# A minibinder against the N-terminal region of serine acetyltransferase

A lone glutamate stood out in the largely nonpolar loops and strands that formed the binding site on serine acetyltransferase from a Chloroflexota bacterium. An 84-residue minibinder was varied against this site. All structures and binding effects reported here were predicted by computation, and none is an experimental finding.

Target sequence: MLLFGLEISPSIPIGPGLYIAHPYGTVIMAARVGANASFIHAITVGMRGEWAFPVIGDGVFVGAGARILGDISVGHGCSVGANAVVLTDVPAGMTAVGVPAAVREPRSARPALAVRR

Starting binder: SPNYAIKVKSAAGTKLLSLLSVVYKILAETGKFDEESAREALELAAKKYGLDPEEVKKDLEYVKENDPEFYDQLMKMYNEVISQ

The binder paired its strand with target G17, L18 and I20, and laid its first helix along the target's N-terminal loop. Each variant was built on and compared with the baseline, the best design up to that point. All mutations were in the binder.

## The first helix and the paired strand

S18I+Y24F changed a serine that rested on target I8 and P10 and a tyrosine that lay against target F4. The prediction was a large loss for binding. No reliable pose emerged. Isoleucine may have crowded the space beside the proline, although the two mutations were not separated.

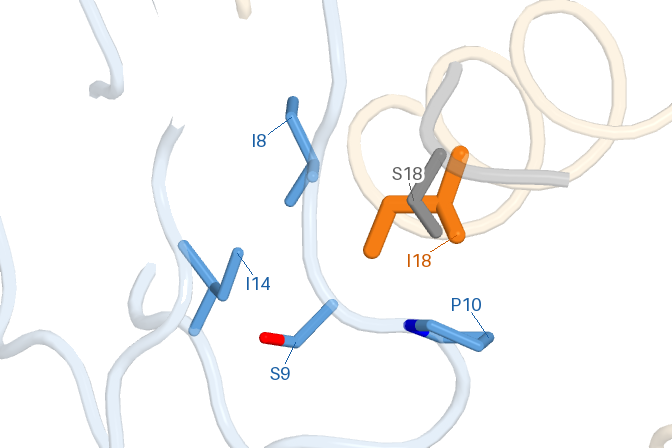
Binder S18I is shown near target I8, P10 and I14, with the old side chain gray, the new one orange and target residues blue. These views use one predicted model apiece and draw its polar contacts as dashes; only those that persist from model to model count as bonds in the text.

T14Y replaced a threonine that hydrogen-bonded to the backbone of target I14 and touched target I14 and L18. When it was modeled, the complex was greatly destabilized. The binder could not be placed with confidence, probably because the long ring could not reproduce threonine's close approach to the backbone.

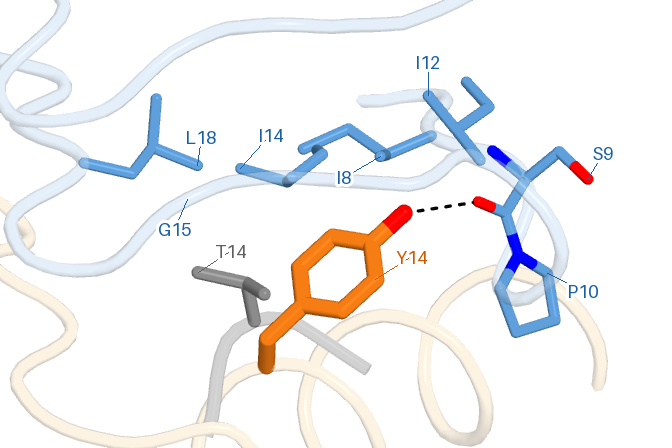
T14Y is shown near target I14, G15 and L18.

K9I altered a loop residue whose backbone hydrogen-bonded to that of target G17. Predicted binding moved downward. That bond survived, but the one from binder T14 to target I14 disappeared, suggesting that the branched side chain disturbed the connection between strand and helix.

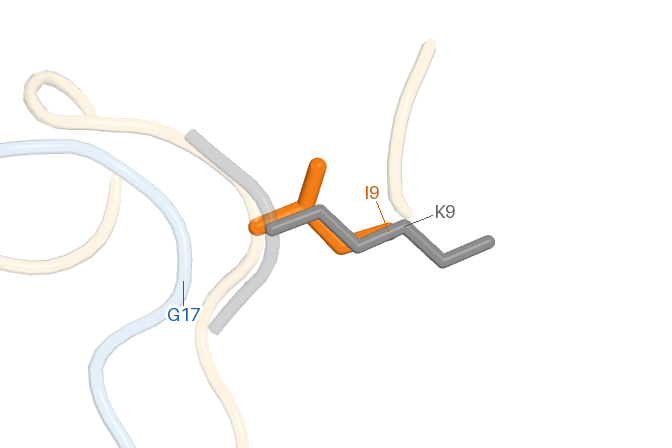
K9I is shown beside target G17.

I6L+S21W+Y24F involved binder I6, which paired with target I20 and touched target P23; S21, which hydrogen-bonded to the backbone of target I8; and Y24, against target F4. Computed binding was down. Leucine kept the pairing and added packing on target I20, and phenylalanine kept its contact. Tryptophan instead bonded to the backbone of target L6 and lay against target E7, whose salt bridge with binder K25 was lost. The bulky ring was a plausible, unisolated cause.

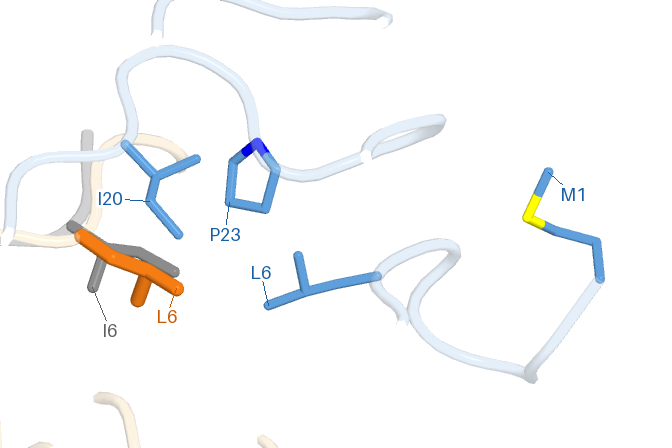
I6L is shown among target L6, I20 and P23.

S18V changed only the serine facing target I8 and P10. Carrying it, the binder was predicted to bind worse than the baseline. Valine retained both neighbors, and contacts appeared elsewhere with target L2, F4 and H22, but binder T14 lost its hydrogen bond and its packing on target L18. As with isoleucine, added bulk seemed to unseat the helix.

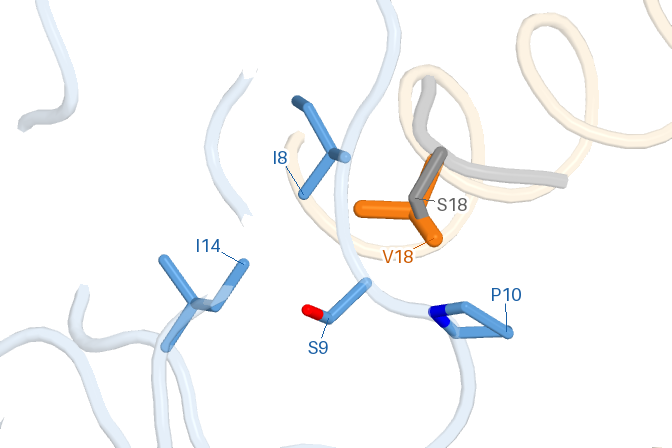
S18V is shown near target I8, P10 and I14.

## The N-terminal loops and the helix face

Y4F+Y24F removed the hydroxyls from binder Y4, which only grazed target H22 and P23, and Y24, which contacted target F4. The pair was predicted to be neutral for binding. Binder F4 formed a backbone hydrogen bond with target H22, and F24 settled against target L3. Neither hydroxyl appeared essential, making Y24F a less likely source of the earlier losses.

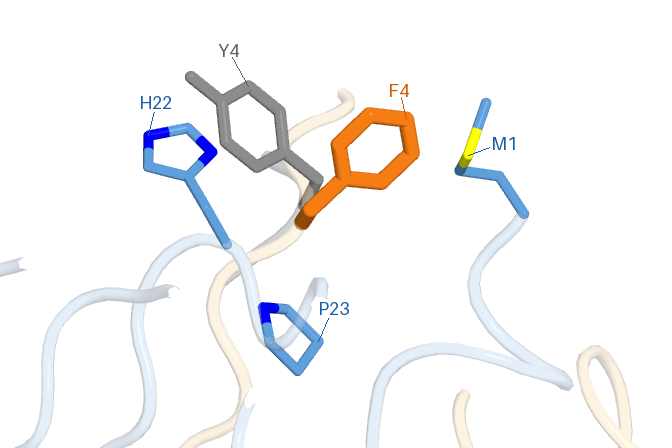
Y4F is shown near target M1, H22 and P23.

K7L+T14G+S21Y replaced a lysine lying on target Y19, along with the threonine and serine bonded to the backbones of target I14 and I8. In the model, the complex was severely destabilized. No credible arrangement was found. Losing both short hydrogen-bonding side chains could explain this, but no mutation was isolated.

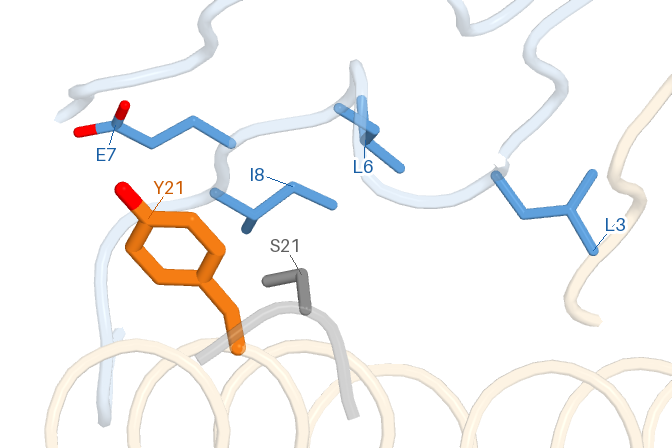
S21Y is shown among target L3, L6, E7 and I8.

L17G removed the side chain that rested on target L6. Expected binding fell sharply. The pose became uncertain. Glycine presumably left a gap in the nonpolar packing and may also have loosened the helix.

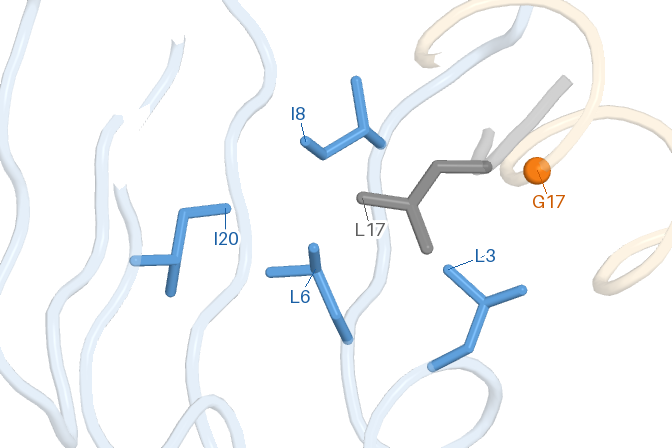
L17G is shown near target L3, L6, I8 and I20.

Y24I exchanged the ring against target F4 for a branched aliphatic group. Predicted binding was essentially flat. Isoleucine contacted both target L3 and F4, suggesting that this patch accepted nonpolar bulk whether or not it was aromatic.

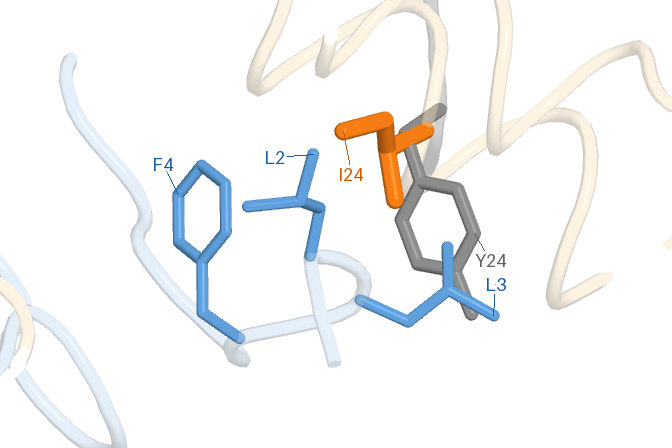
Y24I is shown beside target L2, L3 and F4.

L19F+K25E+E80D changed the lysine salt-bridged to target E7, plus binder L19 and E80, which brushed target P10 and M1, respectively. With these mutations, the binder was computed to bind more weakly than the baseline. F19 and D80 made no consistent target contact, while E25 placed a negative charge near target E7. Repulsion was a reasonable explanation, though not separately tested.

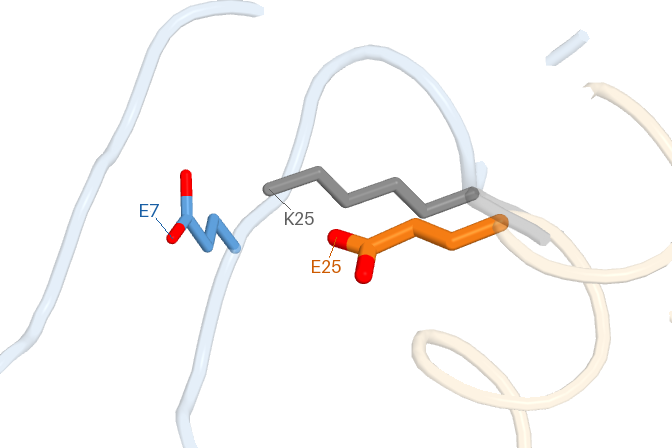
K25E is shown with target E7.

K25D+Q73I+E80D also changed the partner of target E7 and the residue skimming target M1, together with Q73, which had no persistent target contact. The model indicated a major loss for binding. It produced no dependable pose. An acid facing target E7 may again have been unfavorable, but Q73I and E80D could have contributed.

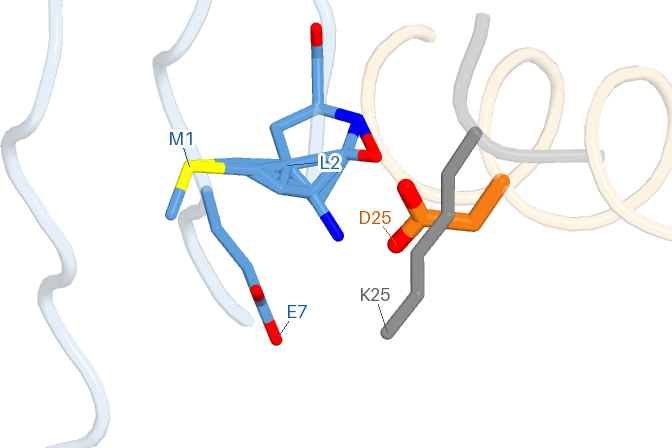
K25D is shown near target M1, L2 and E7.

## The interface rim and the strand-to-helix connection

Y4Q+S18G+V81I altered binder Y4, at the edge of target H22 and P23; S18, against target I8 and P10; and V81, in marginal contact with target F4. When modeled, the complex was stabilized, and this variant became the baseline. Q4 remained peripheral, G18 touched its neighbors only lightly, and I81 packed against target F4. Binder L17 also reached target I8. Extra room at position 18 and a longer side chain at 81 may both have helped, but their effects were not separable.

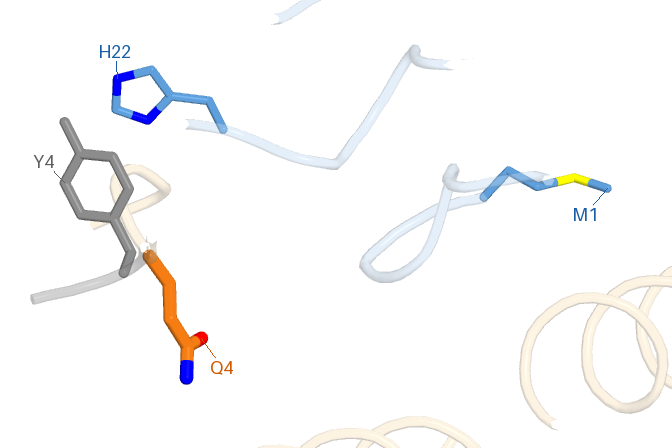
Y4Q is shown near target M1 and H22.

V8I+K25Q changed the strand residue paired with target G17 and L18 and the lysine that now only grazed target E7. Predicted binding showed no clear change. The pairing persisted, and glutamine lightly touched target L6 and E7. Binder N3 gained contact with target Y24, while binder L17 lost target I8. A positive charge at 25 thus seemed dispensable in this combination.

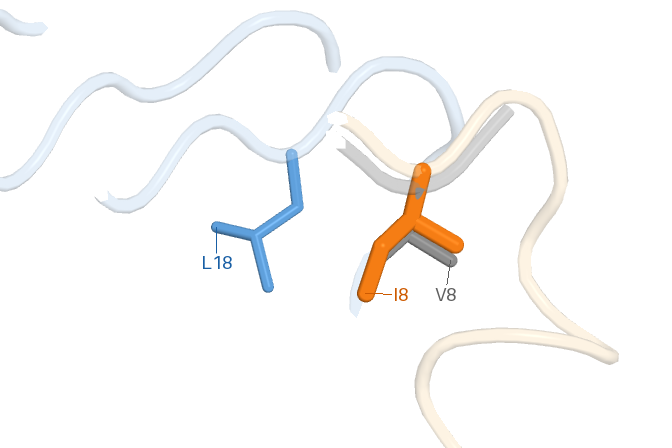
V8I is shown beside target L18.

S10I replaced a loop serine that scarcely reached target P16. Computed binding was up, and the mutation was carried forward. Isoleucine likewise made little contact, but binder V8 now packed against target L18, and binder N3 against target Y24. The benefit was probably indirect, perhaps through better seating of the strand.

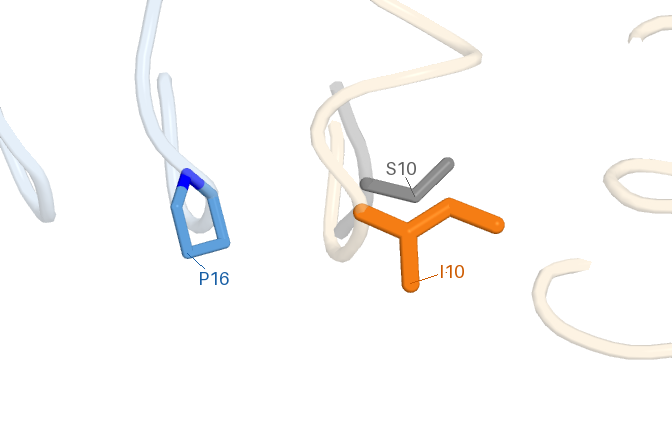
S10I is shown beside target P16.

## The surroundings of target P10, I14 and E7

Y49A removed the ring that the binder's second helix placed on target P10. Carrying it, the binder was expected to bind far worse than the baseline. Alanine still touched the proline, as did binder L19, but binder N3 lost its contacts with target H22 and Y24. The ring may have steadied the overall orientation, since local contacts did not explain the size of the loss.

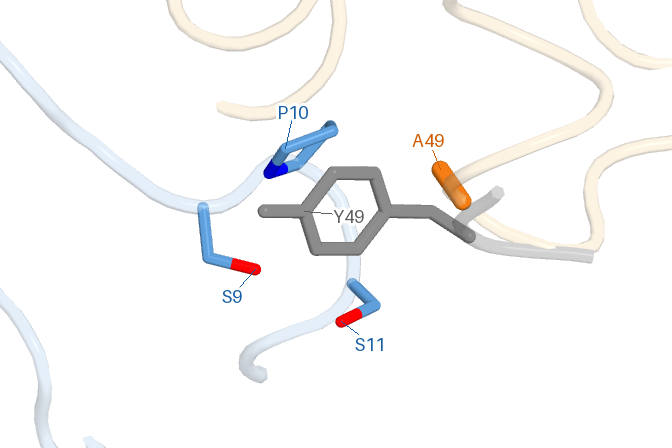
Y49A is shown near target S9, P10 and S11.

T14L+K25Y replaced the threonine bonded to the backbone of target I14 and the lysine that, in this comparison, formed a salt bridge with target E7. The predicted result was a heavy loss for binding. No trustworthy pose remained. Leucine's side chain could not donate a hydrogen bond and tyrosine lacked the charge, so either might have been responsible.

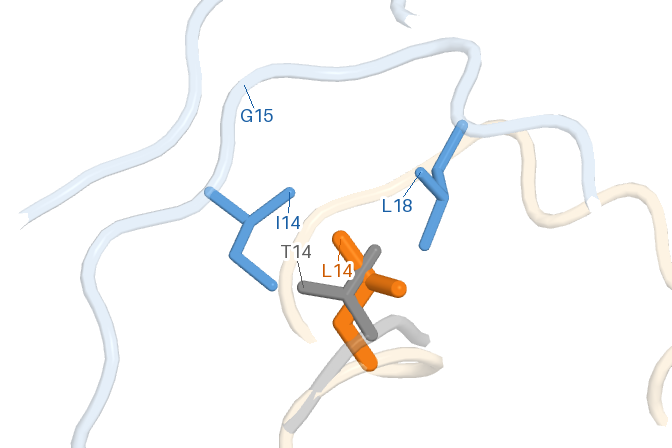
T14L is shown near target I14, G15 and L18.

I10V+T14N shortened the residue skimming target P16 and replaced the threonine that bonded to target I14 and rested on target I14 and L18. The modeled complex was stabilized, giving a new baseline. V10 stayed peripheral, whereas N14 kept the packing and hydrogen-bonded to the backbones of both target I14 and G15. Binder Y24 also gained target L2. The compact amide was the likelier contributor, although it was not tested alone.

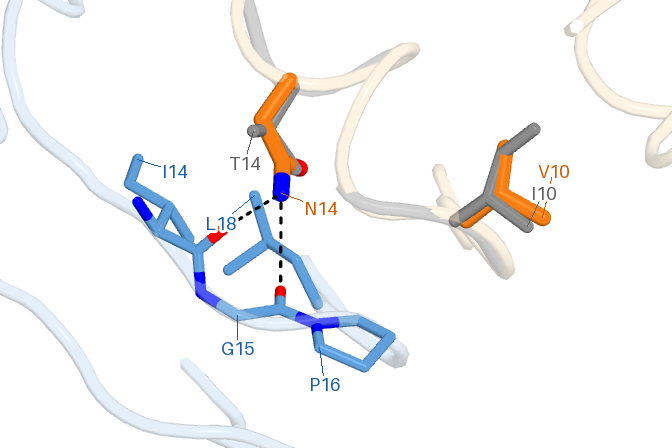
T14N and I10V are shown near target I14, G15, P16 and L18.

K25I replaced a lysine in only glancing contact with target E7. Predicted binding dropped steeply. The pose shifted, isoleucine found no stable partner, and binder V8, L17 and Y24 lost their packing on target L18, L6 and L2, respectively. Given the tolerance of glutamine, a flexible polar side chain may have mattered more than charge, but the original light contact did not account for so large an effect.

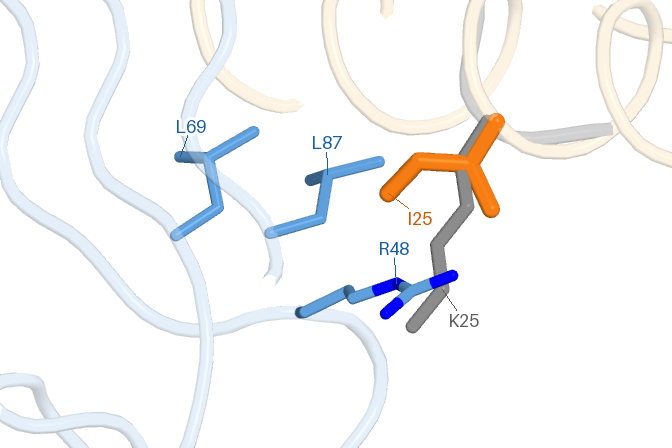
K25I is shown with the old binder laid onto the new pose, near target R48, L69 and L87.

## The complete interface

The best design carried Y4Q+S10V+T14N+S18G+V81I. It was predicted to bind far better than the starting binder, with a confidently modeled interface.

Final binder: SPNQAIKVKVAAGNKLLGLLSVVYKILAETGKFDEESAREALELAAKKYGLDPEEVKKDLEYVKENDPEFYDQLMKMYNEIISQ

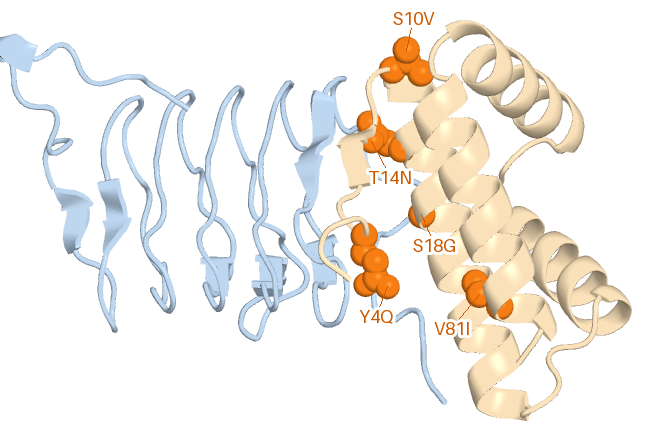
The final complex is shown with the target pale blue, the binder pale orange and side chains differing from the start as orange spheres.

The predictions favored backbone pairing of binder residues 5 to 9 with the target from G17 to A21, supported by packing on target L18, Y19 and P23. On the first helix, they favored compact hydrogen-bond donors: asparagine at 14 for the backbones of target I14 and G15, and serine at 21 for that of target I8. Position 18 fared best as glycine, and position 25 as lysine, with glutamine apparently tolerated.

The favored nonpolar contacts placed binder L17 on target L6 and I8, binder V22 and Y49 on target P10, and binder Y24, M77 and I81 around target F4. Position 24 also accepted phenylalanine or isoleucine, and a branched nonpolar residue suited position 10. The predictions argued against trimming L17 or Y49, isoleucine at 9 or 25, tyrosine at 14 and branched bulk at 18. On the weaker evidence of combined mutations, they also disfavored glycine or leucine at 14, large rings at 21, and tyrosine or an acid at 25, facing the target's glutamate.